Editing an antibody against dodecin

The starting design was an antibody Fv modelled against the flavin-binding protein dodecin. Its heavy chain sat over the end of a helix and the loop that follows, while its light chain reached across to the neighbouring strands.

Target: MSDHVYKQIELTGSSTQSIQHAIENAIEKASRTLRNLHWFEVTDTRGHIESGKVIHWQVSLKVGLRIED

Starting design: VH: EVQLVESGGGLVQPKGSLKLSCATSGFTFSKYDMHWVRQAPGKDLEWVARIDSKKYKYATYYAASVKDRITISRDDSQSMLYLEMNSLRSEDTAMYYCVRDRDSEGIVLPAFWGQGTTLTVSS VL: EIQMTQTTSSLSASLGDRVTISCRASQDVQDILNWYQQQPDGAVKLLIYYASKLQSGVPSRFSGSGSGTDYSLTITNLEQEDIATYFCQQSFEAPLTFGGGTKLEIK

Folding the sequences together gives this model.
């Protein structure tokens, strides 16, 4: 690991399929403008319940953005 | 020194076509994302299109307002950026800037700007 | 998409003054915000990136600050060459969007 400075950003992803897909959706969207995302930490997981069923998942992330000069 | 020189602007009729060029020098062109940004007279700057560097396989991105009418392309061997515009409308009248991204690995950031070339769409 | 608002469209100040130009984002852009100077002839130059980092070759009398949705560009010791329009721009999410600009005039 090189010496790097990271800015931490926050994202929330969602998915009707899985927690993993919710994470991947958030990272994919952010990567369109933030090419330098390097790590993530899940900070919260939620689900929406309707009529006794989990109908989607929401996952909040902290994401490390590597700063280059 | 980073240099970006746009050309190919001018007067065109509605529904016409035009191809803008940007000659670049002073940096390794293939390493950088490139942008076109425009500014209609008296209006805000508007990002138009981006083409990724060679490392990111030349992926292209367009503003919704111009999608399907505009094509960004590049020729790394000649260090040239292009913007081909079709089906031109009066709202496409603007100064068009060729812009280099700040670095090859960071956030998408329009950083080094050319002087611009003017496109005017007449009625 | 994220809307960038600069409520002050023009500003007059004297040589040597300190001025602050404001920019508000419609949602948190988490410091992924940049500032540009546009000269009267149309030339555009990057001044500040990541809200507060000074671009190489830019005088230290320019500085950026803020967080969340509220950001500022500060210019101290105003000089004649600072007559320009100043734009903020967010890179947090696509599409990239610019503020409407603040035109600075020197009395």
């Amino acid at each position: 690991m090189s010496d790097h400075v990271y800015k931490q950003i926050e994202l929330t992803g969602s998915s009707t399929q899985s927690i993993q897909h919710a994470i991947e959706n958030a990272i994919e969207k952010a990567s369109r403008t933030l090419r330098n995302l390097h790590w993530f930490e899940v900070t919260d997981t939620r689900g929406h319940i309707e009529s006794g069923k989990v109908i989607h998942w929401q996952v909040s992330l902290k994401v490390g953005l590597r700063i280059e000069d | 020194e980073v240099q970006l020189v746009e050309s190919g602007g001018g007067l065109v009729q509605p529904k016409g076509s035009l191809k803008l060029s940007c000659a670049t020098s002073g940096f390794t062109f293939s390493k950088y994302d490139m942008h076109w940004v425009r500014q209609a007279p008296g209006k805000d700057l508007e990002w138009v299109a981006r083409i990724d560097s060679k490392k990111y396989k030349y992926a292209t991105y367009y503003a919704a307002s111009v999608k399907d009418r505009i094509t960004i392309s590049r020729d790394d061997s000649q260090s040239m950026l292009y913007l081909e515009m079709n089906s031109l409308r009066s709202e496409d009248t603007a100064m068009y800037y060729c812009v280099r991204d700040r670095d090859s690995e960071g956030i998408v950031l329009p950083a080094f700007w050319g002087q611009g070339t003017t496109l005017t769409v007449s009625s | 998409e994220i809307q960038m608002t600069q409520t002050t469209s023009s500003l007059s100040a004297s040589l040597g003054d300190r001025v602050t130009i404001s920019c508000r984002a419609s949602q948190d852009v988490q410091d992924i915000l940049n500032w540009y100077q546009q000269q009267p002839d149309g030339a555009v130059k990057l001044l500040i990136y990541y809200a507060s980092k000074l671009q190489s070759g830019v005088p230290s009398r320019f500085s950026g600050s803020g967080s969340g949705t509220d950001y500022s560009l500060t210019i101290t010791n105003l000089e004649q060459e600072d007559i320009a329009t100043y734009f903020c721009q967010q890179s947090f999410e696509a599409p990239l969007t610019f503020g409407g600009g603040t035109k600075l005039e020197i009395k």

Residues are numbered sequentially along each chain, and those without a heavy or light label belong to the target. All structures and outcomes here came from computer prediction, and none was measured in an experiment.

Heavy Asp33 and Asp52 formed salt bridges with Arg35, and heavy Tyr56 lay against it. The backbones of heavy Val108, light Ser91 and light Phe92 hydrogen-bonded to Thr33. Heavy Ile107 covered Leu34 and Leu65, and light Asp31 paired with Lys7.

The first variant combined heavy R50T and G106P and was predicted to be severely damaging. Heavy Arg50 had hydrogen-bonded to the backbone of Arg32, despite lying near the like-charged Arg35, and heavy Gly106 had grazed Arg35 and Asn36. The variant could not be placed reliably, leaving the cause unclear.

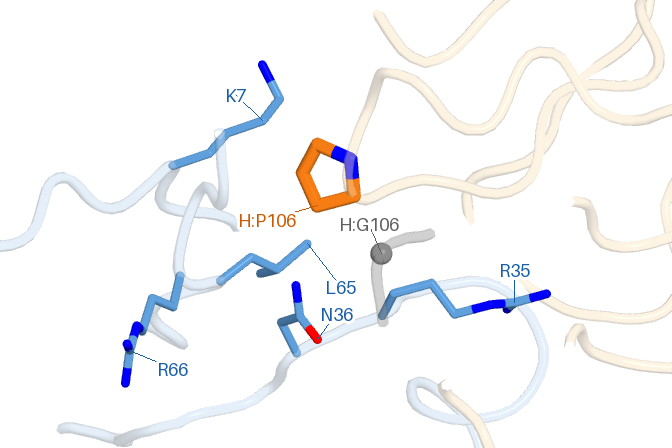
Heavy G106P near Arg35, Asn36 and Leu65, with the old side chain in gray, the new one in orange and target residues in blue. These views use one predicted model apiece and draw its polar contacts as dashes; the text counts only contacts that most of the models share.

Light S91V with L96N was computed to be unfavorable. Light Val91 lacked the serine's backbone hydrogen bond to Thr33, perhaps because its branched side chain shifted the loop. Position 96 only brushed Thr33 before and after.

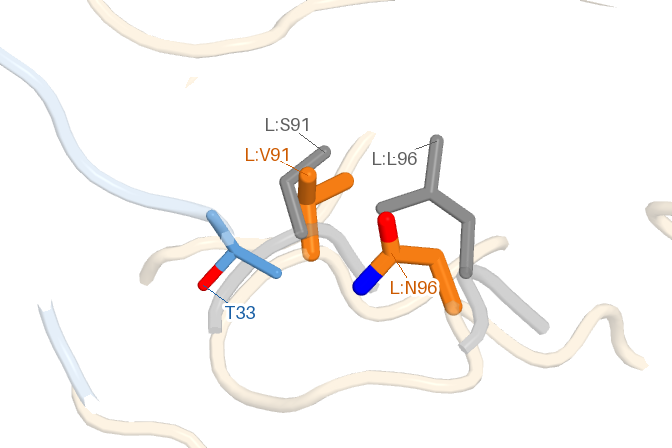
Light S91V and L96N beside Thr33.

Light Y49R and F92Y together were expected to reduce affinity. The arginine gained a salt bridge to Asp69, and the tyrosine traded packing on Leu11 for contacts with Ile9 and the Glu10 backbone. Light Asp31 also lost its bridge to Lys7, so the new bonds may not have repaid the old ones.

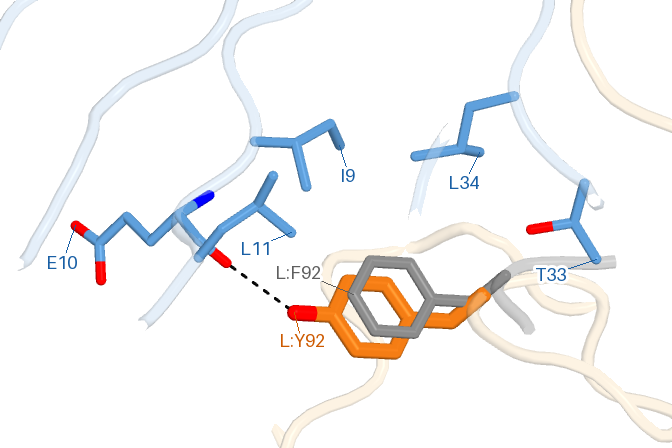
Light F92Y among Ile9, Glu10 and Leu11.

Pairing heavy I107V with light D31F was predicted to be damaging. The shorter valine kept Leu34 but no longer reached Leu65. The phenylalanine packed against Lys7, Ile9 and Leu65, but could not supply the charge that had paired with Lys7, and light Gln30 lost its backbone bond to that lysine.

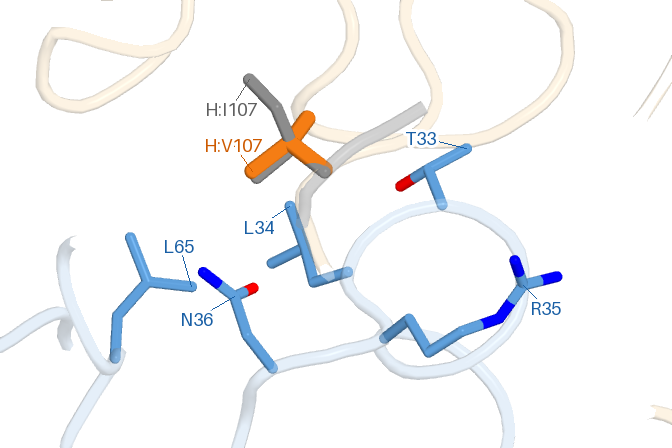
Heavy I107V near Leu34 and Leu65.

Light F92Y, this time with light E93D, was computed to be strongly unfavorable. Light Phe92 had rested on Leu11, while light Glu93 had only skimmed Lys29 and Thr33. These chemically modest edits left no dependable model of the complex to explain the loss.

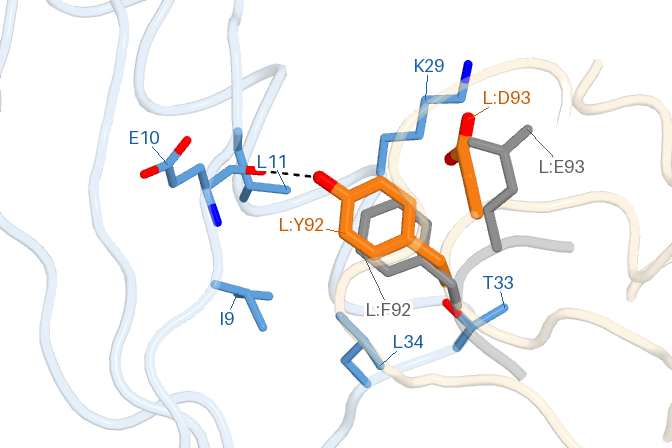
Light F92Y and E93D near Leu11, Lys29 and Thr33.

Heavy G106P with light Y49M was expected to reduce affinity. The proline made a backbone hydrogen bond with Arg35 and packed against Asn36, Leu65 and Arg66, while the methionine gave up a faint contact with Asp69. The bridge from heavy Asp52 to Arg35 disappeared, as did light Tyr50's packing on Leu65. The rigid proline may have rearranged the interface without improving it.

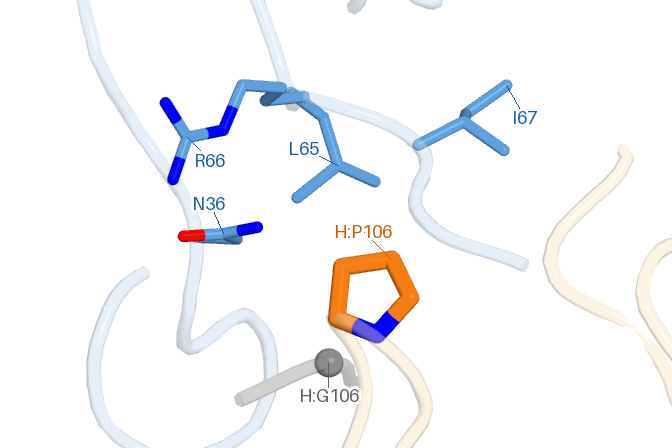
Heavy G106P beside Asn36, Leu65 and Arg66.

The variant carrying heavy Y56D and light Q30D was predicted to be severely damaging, and its placement was uncertain. It removed the ring lying on Arg35 and the glutamine that had rested on Ile9 and Glu10, bonding to the latter's backbone. A shorter, negative side chain beside Glu10 was a plausible liability.

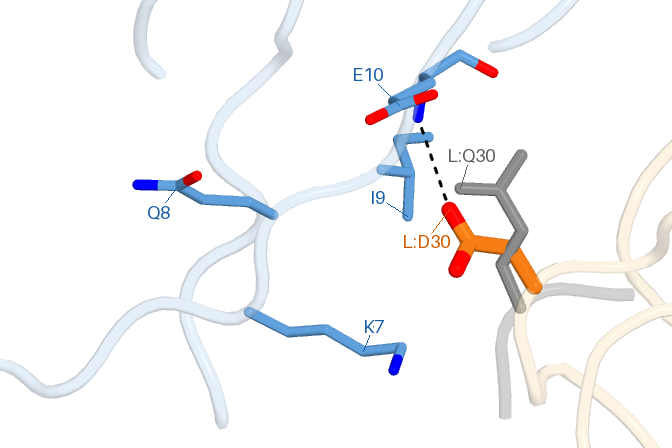
Light Q30D beside Lys7, Ile9 and Glu10.

Heavy S104P with G106D was computed to be favorable. Both positions had been on the fringe of the contact. Now the backbone of heavy Pro104 hydrogen-bonded to Arg35, and heavy Asp106 bonded to Asn36. The proline may have steadied the loop while the aspartate supplied a short polar partner, though their shares could not be separated. Both edits were carried forward in the best design so far.

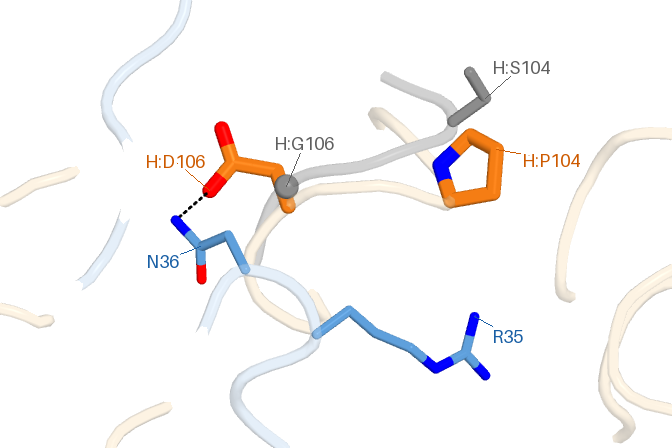
Heavy S104P and G106D against Arg35 and Asn36.

On that background, heavy D52T and light S91D were expected to reduce affinity sharply. One removed a charged partner of Arg35, and the other put a charge where the backbone had bonded to Thr33. Burying that charge could have been costly, but no trustworthy arrangement emerged to show it.

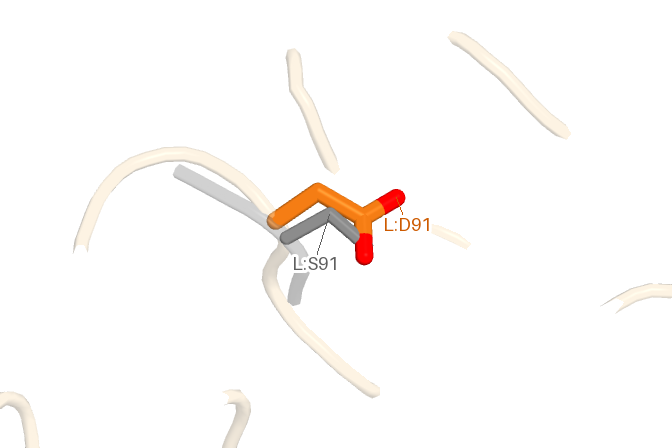
The site of light S91D, with no target residue close enough to be drawn.

Heavy D33N plus light F92Q was computed to be unfavorable. The neutral asparagine reduced a salt bridge with Arg35 to a glancing contact. The glutamine preserved the backbone bond to Thr33 but lost the packing on Leu11. Either the missing charge or the missing ring could have been responsible.

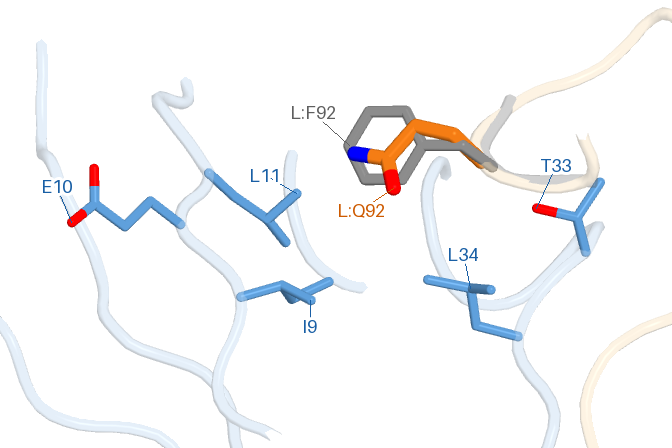
Light F92Q near Leu11, Thr33 and Leu34.

Heavy Y56D with light A94S was predicted to be tolerated, with little net change. The serine, like the alanine, hardly met Thr33. Heavy positions 56 and 52 both let go of Arg35, but heavy Asp101 bridged to it and the backbones of heavy Asp103 and Asp106 bonded to it, apparently compensating. This hinted that Q30D had been the larger problem in the earlier pairing with Y56D, although the background differed. Neither edit was kept.

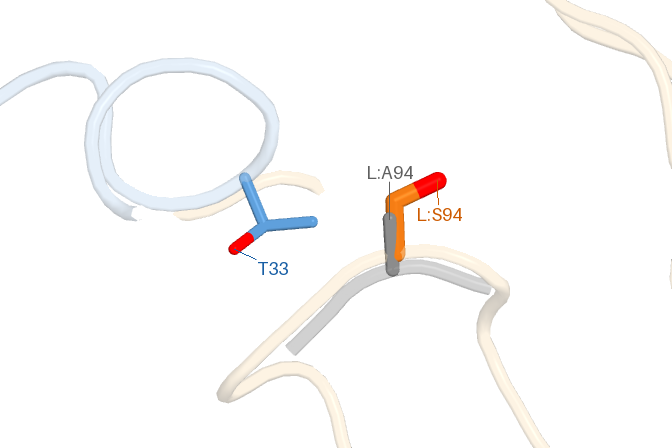
Light A94S beside Thr33.

Light D31E and E93Y were together expected to enhance affinity. Light Glu31 maintained the salt bridge to Lys7 with a longer side chain. Light Tyr93 packed against Lys29 and Ala30 on the helix, which the glutamate had not done, and light Phe92 extended its contact to Leu34. The added nonpolar contact was a likely source of the gain, and both edits joined the best design so far.

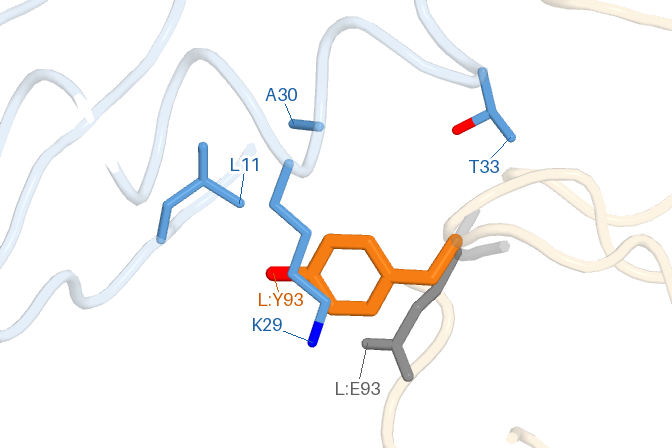
Light E93Y near Lys29, Ala30 and Thr33.

Heavy D106Q with I107P was then computed to be strongly unfavorable. The glutamine lost the aspartate's hydrogen bond to Asn36 and made only loose contacts. The proline still touched Leu34, but light Tyr50 came away from Lys7 and Asn36. Constraining the loop here may have disturbed how both chains sat.

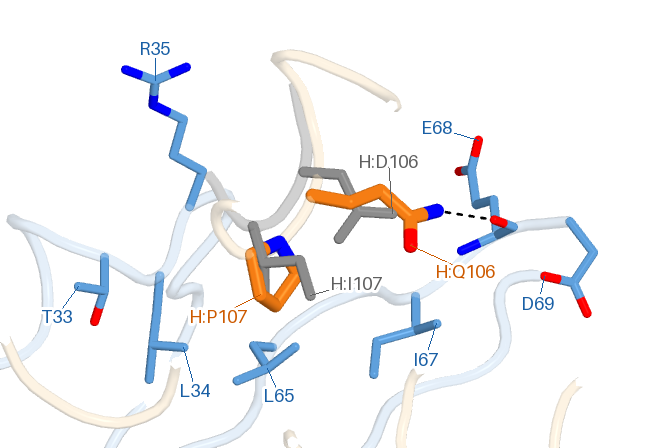
Heavy D106Q and I107P near Leu34, Arg35 and Ile67.

Heavy D106E with light F92V was predicted to be highly damaging and gave no reliable binding geometry. The edits lengthened the side chain that had bonded to Asn36 and removed the ring covering Leu11 and Leu34. Keeping the charge of one and the nonpolar character of the other was not enough.

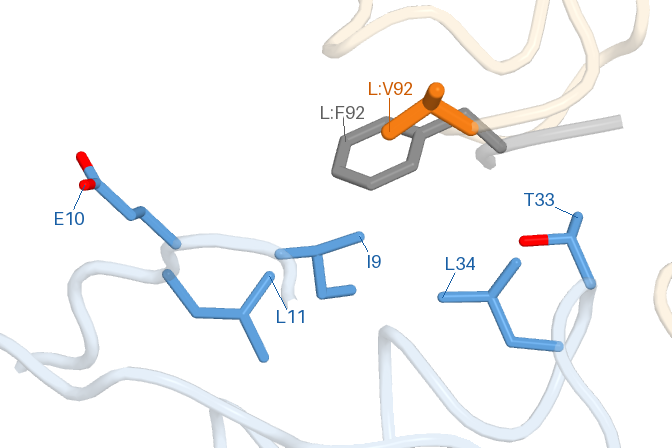
Light F92V near Leu11 and Leu34.

The reversion light E31D, combined with light F92I, was expected to reduce affinity. The salt bridge to Lys7 and the backbone bond to Thr33 both survived, but isoleucine packed on neither Leu11 nor Leu34. That pointed toward the lost ring as the likelier cause.

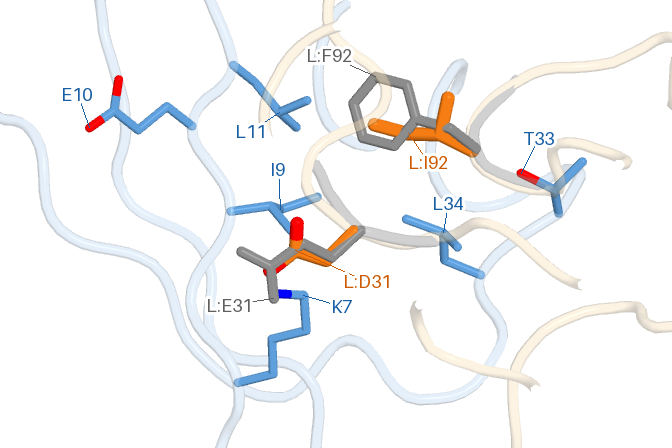
Light E31D and F92I near Lys7, Leu11 and Leu34.

Heavy Y56Q and V108A were computed to be unfavorable. The glutamine lost contact with Arg35, although heavy Asp101 gained a bridge to it. The alanine retained both the backbone bond and the packing at Thr33. It may have filled the space less well, but the contacts did not clearly explain the result.

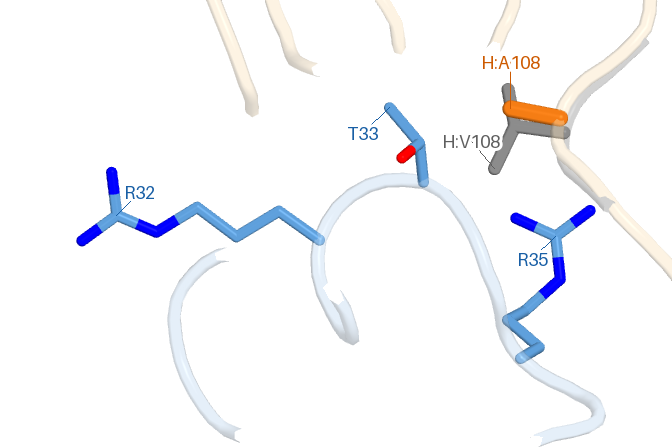
Heavy V108A near Arg32, Thr33 and Arg35.

Heavy R50E with Y56H was predicted to be advantageous, and both edits were kept. Reversing the charge replaced a hydrogen bond to the Arg32 backbone with a salt bridge to its side chain and removed a positive charge near Arg35. The histidine only grazed Arg35, which exchanged heavy Asp52 for heavy Asp101 as a partner, while heavy Tyr61 packed on Arg32. Better charge matching probably helped, though neither edit was tested alone.

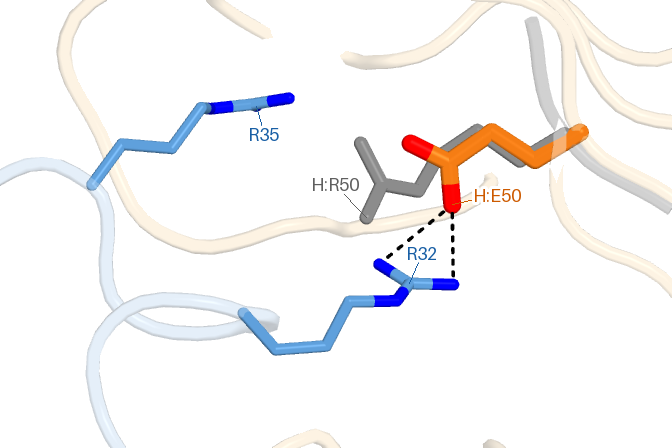
Heavy R50E near Arg32 and Arg35.

This variant was the best overall, with a confidently modelled interface and a large predicted gain over the start. It carried heavy R50E, Y56H, S104P and G106D, and light D31E and E93Y.

Final design: VH: EVQLVESGGGLVQPKGSLKLSCATSGFTFSKYDMHWVRQAPGKDLEWVAEIDSKKHKYATYYAASVKDRITISRDDSQSMLYLEMNSLRSEDTAMYYCVRDRDPEDIVLPAFWGQGTTLTVSS VL: EIQMTQTTSSLSASLGDRVTISCRASQDVQEILNWYQQQPDGAVKLLIYYASKLQSGVPSRFSGSGSGTDYSLTITNLEQEDIATYFCQQSFYAPLTFGGGTKLEIK

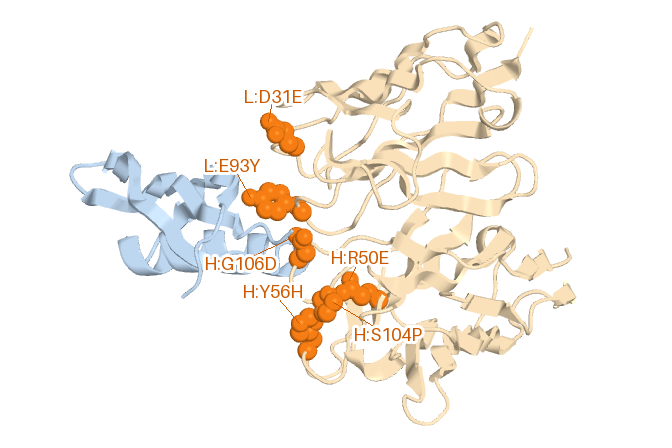
The final complex, with the target in pale blue, the binder in pale orange and side chains that differ from the start as orange spheres.

Because edits came in pairs, preferences at single positions remain inferences. The predictions favor acidic side chains facing the target's basic ones: heavy Asp33 and Asp101 at Arg35, heavy Glu50 at Arg32 and light Glu31 at Lys7. They also favor a heavy loop that offers its backbone to Arg35 and Thr33, with proline at 104, a short aspartate at 106 for Asn36, and nonpolar isoleucine and valine at 107 and 108. On the light chain, they favor phenylalanine at 92 over Leu11 and Leu34, tyrosine at 93 against the helix, a small neutral residue at 91 and glutamine at 30 along the strand. Heavy Tyr56 and the bridge from heavy Asp52 appeared dispensable when other residues held Arg35. The predictions argue against proline at heavy 106 or 107, longer side chains at heavy 106, aspartate at light 30 or 91, and removing the charges that meet Arg35 and Lys7 without a replacement. Above all, they argue for keeping light Phe92, since every variant that replaced it fared worse.